# An antibody Fv against a PqqD family protein

A lysine stands between an aspartate and a glutamate on one helix of the target, a PqqD family protein from Spirosomataceae. The site runs from that charged stretch, across hydrophobic side chains, to the edge of a strand. Every structure and binding effect described here was computed, not measured.

Target sequence: MVNSLAKYRASQCQVSSNLCGSTILLNHRKGTYYELNEVGTTIWERLKTESVTFEELKALILDDYDVDVSVATNDLEKIINELLHEKLLEIA

Starting Fv: VH: EVQLVESGGGLVQPGGSLRLSCAASGFISGLLAAHWVRQAPGKGLEWVSAINLSGTKIYYADSVKGRFTISRDNSKNTLYLQMNSLRAEDTAVYYCARGDSLLGALQDPLAVWGQGTLVTVSS VL: DIQMTQSPSSLSASVGDRVTITCQASQDISDDLNWYQQKPGKAPKLLIYDATSLQTGVPSRFSGSGSGTDFTFTISSLQPEDIATYYCQQDYSTVFTFGQGTKVEIK

Binder residues are marked HC (heavy chain) or LC (light chain) and numbered sequentially along each chain. All other residues are the target's.

In the starting model, CDR-H1 set HC Phe27 and HC Ile28 against a hydrophobic patch around Val39. CDR-H2 met the strand at Glu35, while CDR-H3 reached from that strand to Lys78 and Glu82. Each variant was made from the running best and compared with it.

## 1. HC Leu53 and HC Leu103

With isoleucine in place of HC Leu53 and threonine in place of HC Leu103, predicted binding was essentially unchanged. In CDR-H2, isoleucine still touched Glu35 and Asn37 but lost Leu36 and a backbone hydrogen bond to Glu35. In CDR-H3, threonine gave up packing against Glu82, Leu83 and Glu86, kept Tyr34 and reached Leu36. Its main-chain pairing with Glu35 survived, which may explain the tolerance. Neither mutation was kept.

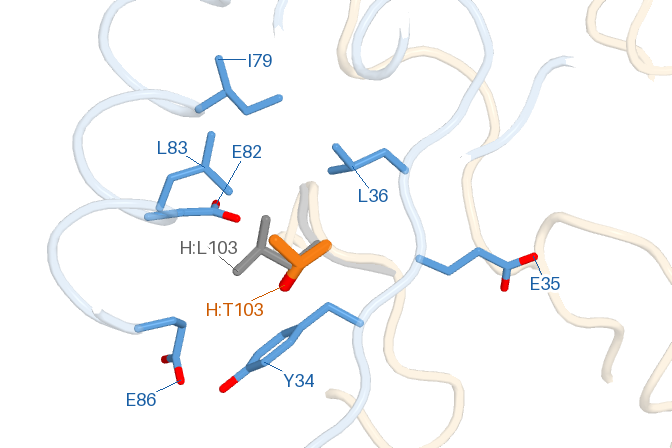
Threonine in place of HC Leu103 near Tyr34, Glu35 and Leu83, with the old side chain gray, the new one orange and target residues blue. Dashes in these pictures mark polar contacts in a single prediction; only those that persist from model to model count as bonds in the text.

## 2. HC Asp100

Tyrosine in place of HC Asp100, in CDR-H3, left predicted affinity about where it was. The aspartate's salt bridge with Lys78 gave way to packing and a backbone hydrogen bond with the same lysine. Lysine offers a long aliphatic stem as well as a charge, so the exchange was plausibly an even one. The aspartate stayed.

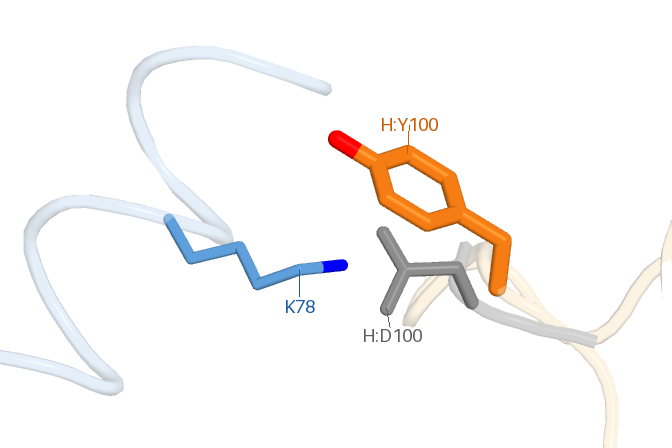
Tyrosine in place of HC Asp100, beside Lys78.

## 3. HC Phe27 and HC Leu102

A variant with leucine in place of HC Phe27 and asparagine in place of HC Leu102 was predicted to bind more tightly. The leucine retained Val39, Tyr65, Val67 and Ala72, let go of Ile61, and added backbone hydrogen bonds to Asn37 and Asp75. In CDR-H3, asparagine still lay against Lys78 and Ile79 and now hydrogen-bonded to the Asp75 backbone. New hydrogen bonds may have outweighed the smaller hydrophobic surface, though neither mutation can be credited alone. Both entered the running best.

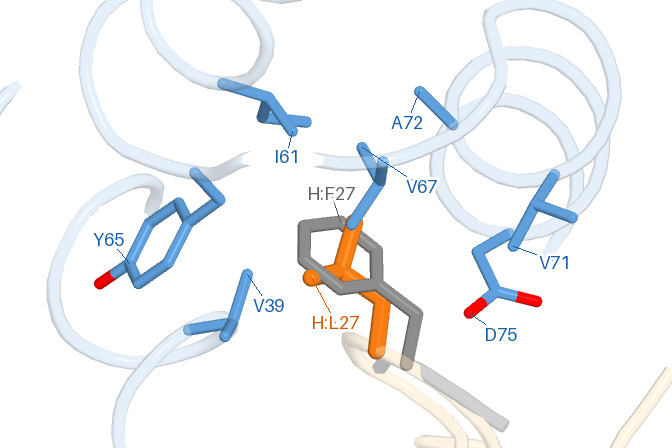
Leucine in place of HC Phe27, among Val39, Ile61, Tyr65 and Val67.

## 4. HC Gly30 and HC Ala105

Predicted affinity increased with asparagine in place of HC Gly30 and proline in place of HC Ala105. Both original residues had only grazed the target. The asparagine, in CDR-H1, now hydrogen-bonded to Asn37, and the proline, in CDR-H3, rested against Tyr34. Both substitutions also restrict the backbone and may have steadied their loops. The pair was carried forward, despite the loss of several CDR-H1 hydrogen bonds to Asp75.

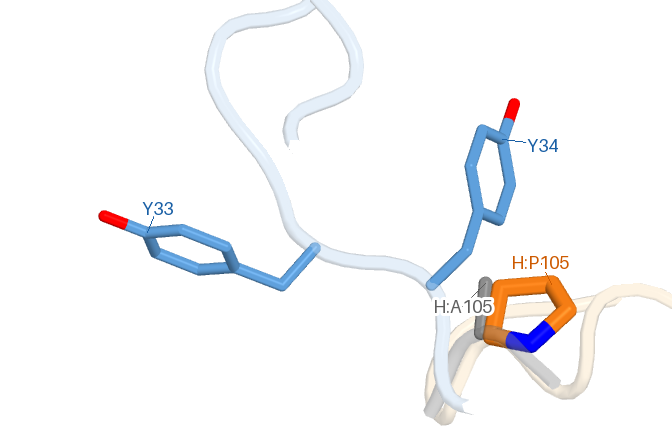
Proline in place of HC Ala105, near Tyr33 and Tyr34.

## 5. HC Leu53

Serine in place of HC Leu53 made predicted binding much weaker. The leucine had covered Glu35 and Asn37, and the variant could not be placed reliably, so its contacts are unknown. Since isoleucine had been tolerated in variant 1, this spot probably needs nonpolar bulk. Leucine was retained.

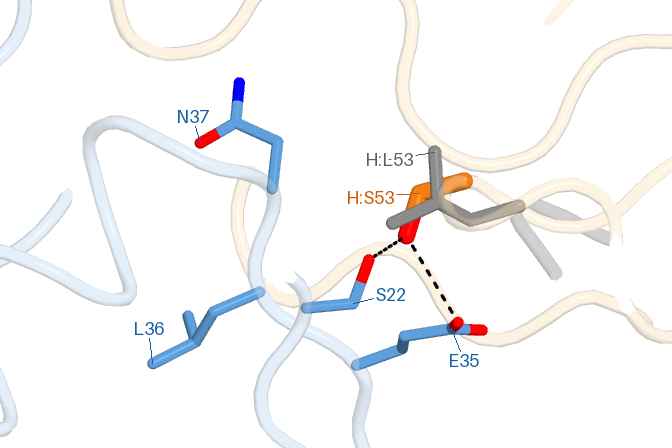
Serine in place of HC Leu53, with Glu35, Leu36 and Asn37.

## 6. HC Ile28 and HC Ser29

With threonine in place of HC Ile28 and isoleucine in place of HC Ser29, the Fv was predicted to bind far worse. The original isoleucine had nestled among Val39, Ile43, Ile61 and Ile79, while the serine only brushed Asp75. No dependable pose emerged. A hydroxyl would suit that hydrophobic patch poorly, but either mutation could be responsible, and both were dropped.

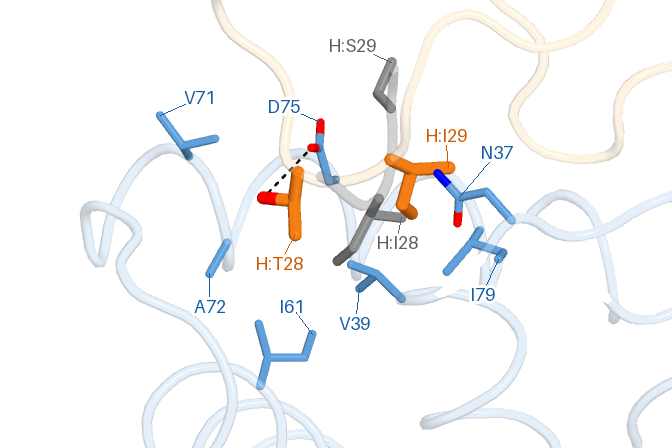
Threonine in place of HC Ile28 and isoleucine in place of HC Ser29, near Val39, Asp75 and Ile79.

## 7. HC Asp100 and HC Ser101

Tryptophan in place of HC Asp100, together with arginine in place of HC Ser101, sharply decreased predicted affinity. The original pair had supplied a salt bridge to Lys78 and a hydrogen bond to Glu82, and the variant's pose was too uncertain to read. Tyrosine had been tolerated at HC position 100, which casts some suspicion on the arginine, although tryptophan is bulkier still. The running best stood.

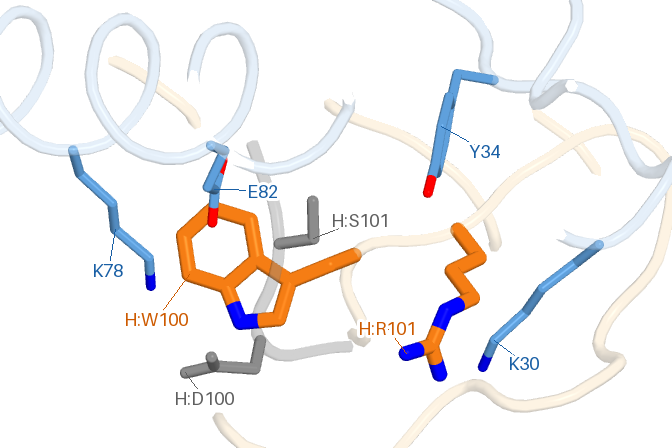
Tryptophan in place of HC Asp100 and arginine in place of HC Ser101, overlaid on the earlier design's pose near Lys78 and Glu82.

## 8. HC Ser29 and HC Ser101

The variant with asparagine in place of HC Ser29 and leucine in place of HC Ser101 was predicted to bind much more weakly. It too lacked a trustworthy pose. Leucine could not reproduce the serine's hydrogen bond to Glu82, and asparagine might have crowded Asp75, but the two effects cannot be separated. Both serines stayed.

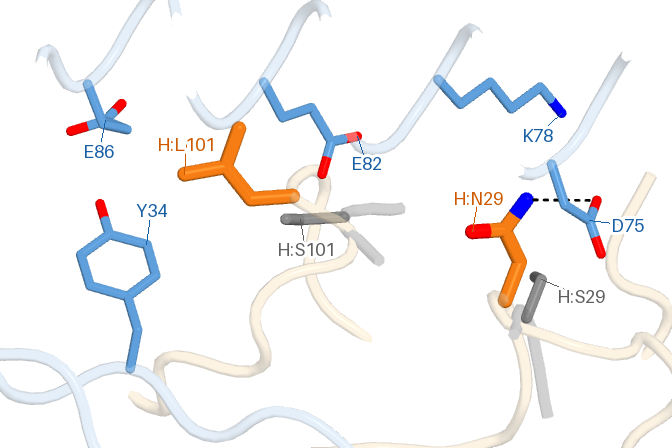
Asparagine in place of HC Ser29 and leucine in place of HC Ser101, with Asp75, Lys78 and Glu82.

## 9. HC Ser29 and LC Asp32

Predicted binding was far weaker with arginine in place of HC Ser29 and tyrosine in place of LC Asp32. Where serine had skimmed Asp75, arginine lay against both Asp75 and Lys78, bringing two positive charges together. HC Asp100 also lost its salt bridge to that lysine. In CDR-L1, tyrosine packed against Lys30, which the aspartate had scarcely reached, but removed a complementary charge. Poorer electrostatics at either lysine could account for the loss, and the variant was set aside.

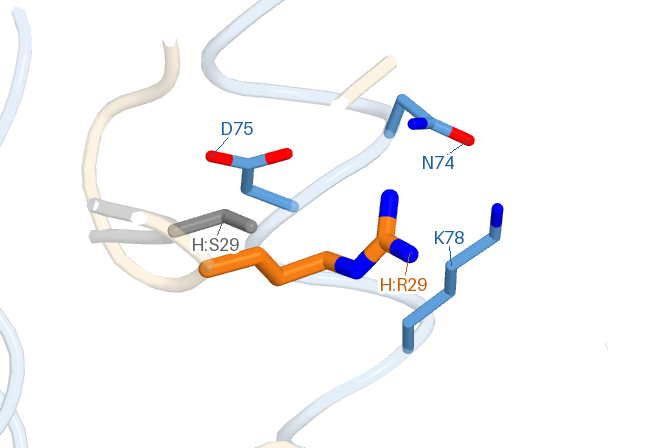
Arginine in place of HC Ser29, near Asn74, Asp75 and Lys78.

## 10. HC Leu32 and HC Leu53

Combining glutamate in place of HC Leu32 with threonine in place of HC Leu53 lowered predicted affinity steeply. Both leucines had leaned on Asn37, with HC Leu53 also covering Glu35. The new pose was unreliable, but stripping that nonpolar cover and adding an acid near Glu35 could both have hurt. Neither mutation was adopted.

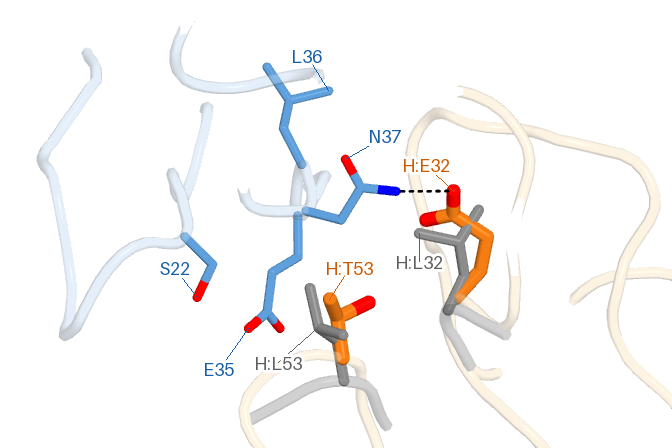
Glutamate in place of HC Leu32 and threonine in place of HC Leu53, near Glu35, Leu36 and Asn37.

## 11. HC Leu32

Glutamine in place of HC Leu32, in CDR-H1, gave a variant predicted to bind far worse. Leucine had packed against Asn37, whereas glutamine made only glancing contact with Asn37 and Glu35. In CDR-H3, HC Asn102 lost its bond to Asp75 and HC Leu103 lost Ile79. Because even an uncharged polar residue was costly, the leucine's hydrophobic packing probably mattered. It was kept.

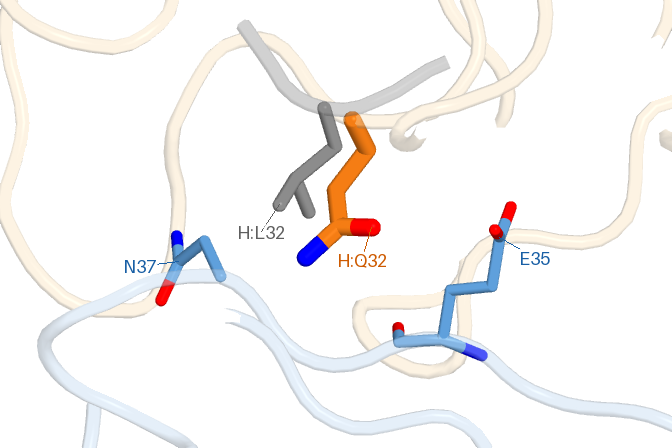
Glutamine in place of HC Leu32, beside Glu35 and Asn37.

## 12. HC Leu27 and HC Ile28

With serine in place of HC Leu27 and phenylalanine in place of HC Ile28, predicted affinity decreased. Serine hydrogen-bonded to Asp75 but abandoned Val39 and Val67. Phenylalanine held much of the isoleucine's patch, gaining Ala72 and losing Ile79, while HC Asn30 lost its bond to Asn37. One large ring apparently did not substitute for two aliphatic side chains, and the running best was unchanged.

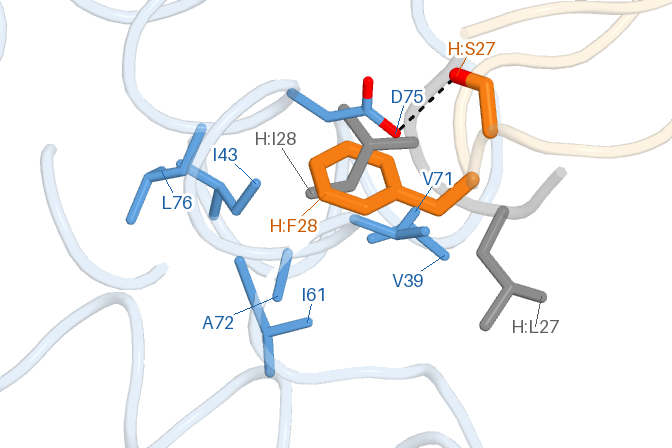
Serine in place of HC Leu27 and phenylalanine in place of HC Ile28, among Val39, Ile43, Ile61 and Asp75.

## 13. HC Asn102

Aspartate in place of HC Asn102 made predicted binding stronger. It gave up the asparagine's contacts with Asp75 and Ile79, kept the backbone hydrogen bond to Glu82, and formed a salt bridge with Lys78, while HC Asp100 lost its own. HC Ile28 and HC Leu53 also regained backbone hydrogen bonds to Asp75 and Glu35, respectively. HC position 102 seems the better place from which to pair with the lysine, even with the negative Glu82 nearby. This became the running best.

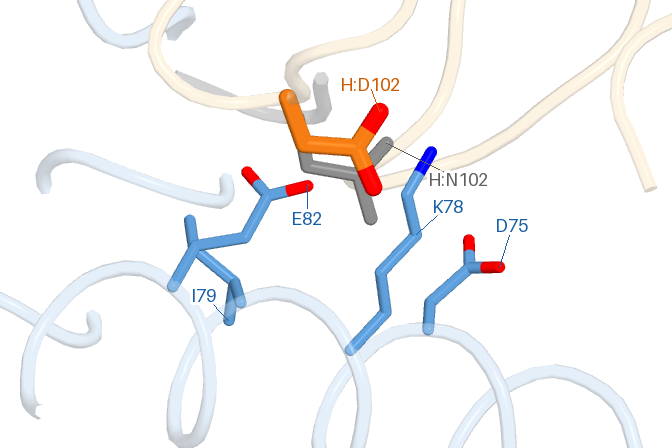
Aspartate in place of HC Asn102, with Asp75, Lys78, Ile79 and Glu82.

## 14. HC Leu27 and HC Ile28

Phenylalanine in place of HC Leu27 and tyrosine in place of HC Ile28 produced a large drop in predicted affinity. Phenylalanine reached further, to Ile61 and Val71, but tyrosine lost Ile43 and touched Gly40 instead. Both positions lost their backbone hydrogen bonds to the target, and HC Pro105 left Tyr34. Two adjacent rings may have been too bulky for the loop to seat properly. The pair was discarded.

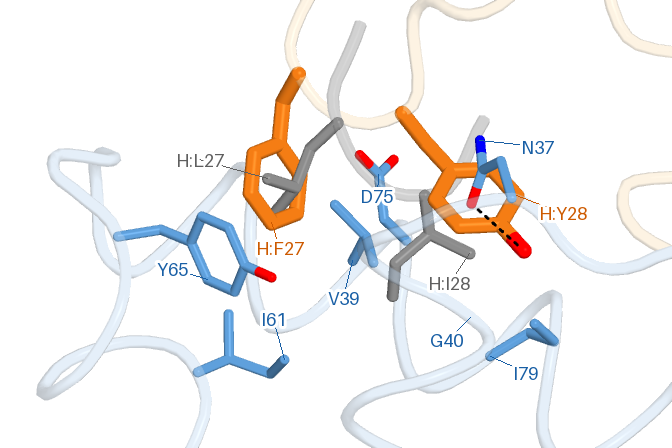
Phenylalanine in place of HC Leu27 and tyrosine in place of HC Ile28, near Val39, Gly40, Ile61 and Ile79.

## 15. HC Asn30

With tyrosine in place of HC Asn30, the Fv was predicted to bind much more weakly. The ring packed against Asn37 but did not replace the hydrogen bond, and HC Leu27 and HC Ser29 lost backbone bonds to Asn37 and Asp75, respectively. A compact residue probably lets this part of CDR-H1 approach more closely. Asparagine remained.

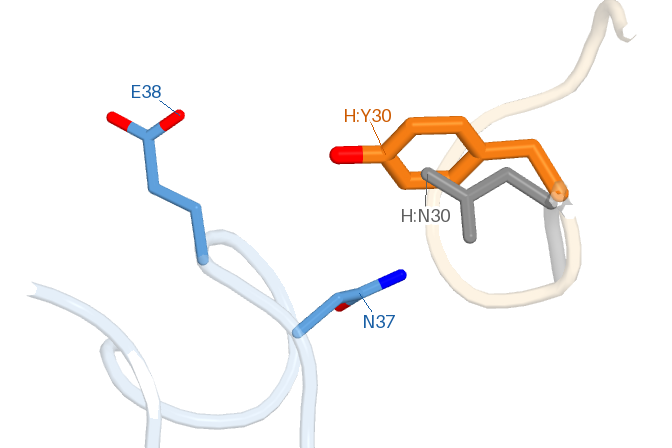
Tyrosine in place of HC Asn30, beside Asn37 and Glu38.

## 16. HC Leu53 and HC Ser101

Predicted binding was weaker with isoleucine in place of HC Leu53 and threonine in place of HC Ser101. Isoleucine reproduced the leucine's contacts with Glu35, Leu36 and Asn37. Threonine touched Glu82 without the serine's hydrogen bond, and HC Leu103 and HC Pro105 lost Ile79 and Tyr34, respectively. Given variant 1, threonine is the likelier cause, though it was not tested alone. Neither mutation was kept.

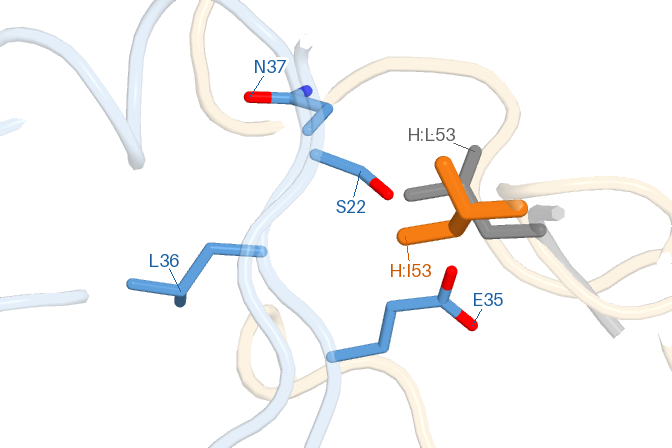
Isoleucine in place of HC Leu53, with Glu35, Leu36 and Asn37.

## The overall best design

Variant 13 was the overall best, carrying HC Leu27, HC Asn30, HC Asp102 and HC Pro105. It was predicted to bind far more tightly than the starting Fv, although its modelled interface was only moderately certain.

Final Fv: VH: EVQLVESGGGLVQPGGSLRLSCAASGLISNLLAAHWVRQAPGKGLEWVSAINLSGTKIYYADSVKGRFTISRDNSKNTLYLQMNSLRAEDTAVYYCARGDSDLGPLQDPLAVWGQGTLVTVSS VL: DIQMTQSPSSLSASVGDRVTITCQASQDISDDLNWYQQKPGKAPKLLIYDATSLQTGVPSRFSGSGSGTDFTFTISSLQPEDIATYYCQQDYSTVFTFGQGTKVEIK

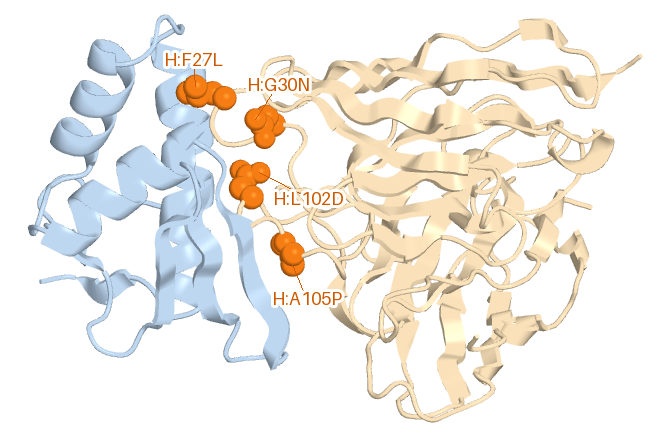
The final complex, with the target pale blue, the binder pale orange and the side chains that differ from the start as orange spheres.

## What this target wants

The predictions favor aliphatic side chains at HC Leu27 and HC Ile28 for the patch formed by Val39, Ile43, Tyr65, Val67 and Ile79. Around Glu35 and Asn37, they favor nonpolar cover from HC Leu32 and HC Leu53, with a compact hydrogen-bonding partner at HC Asn30. On the charged helix, they favor an acid at HC position 102 for Lys78 and serine at HC position 101 for Glu82. HC Leu103 pairs its main chain with Glu35 and, with HC Pro105, covers Tyr34.

The changes to avoid, in these models, are polar residues at HC positions 32 and 53 and tyrosine at HC position 30. On evidence from paired mutations only, it also seems best to avoid adjacent rings at HC positions 27 and 28, a positive charge beside Lys78, and anything larger than serine at HC positions 29 and 101.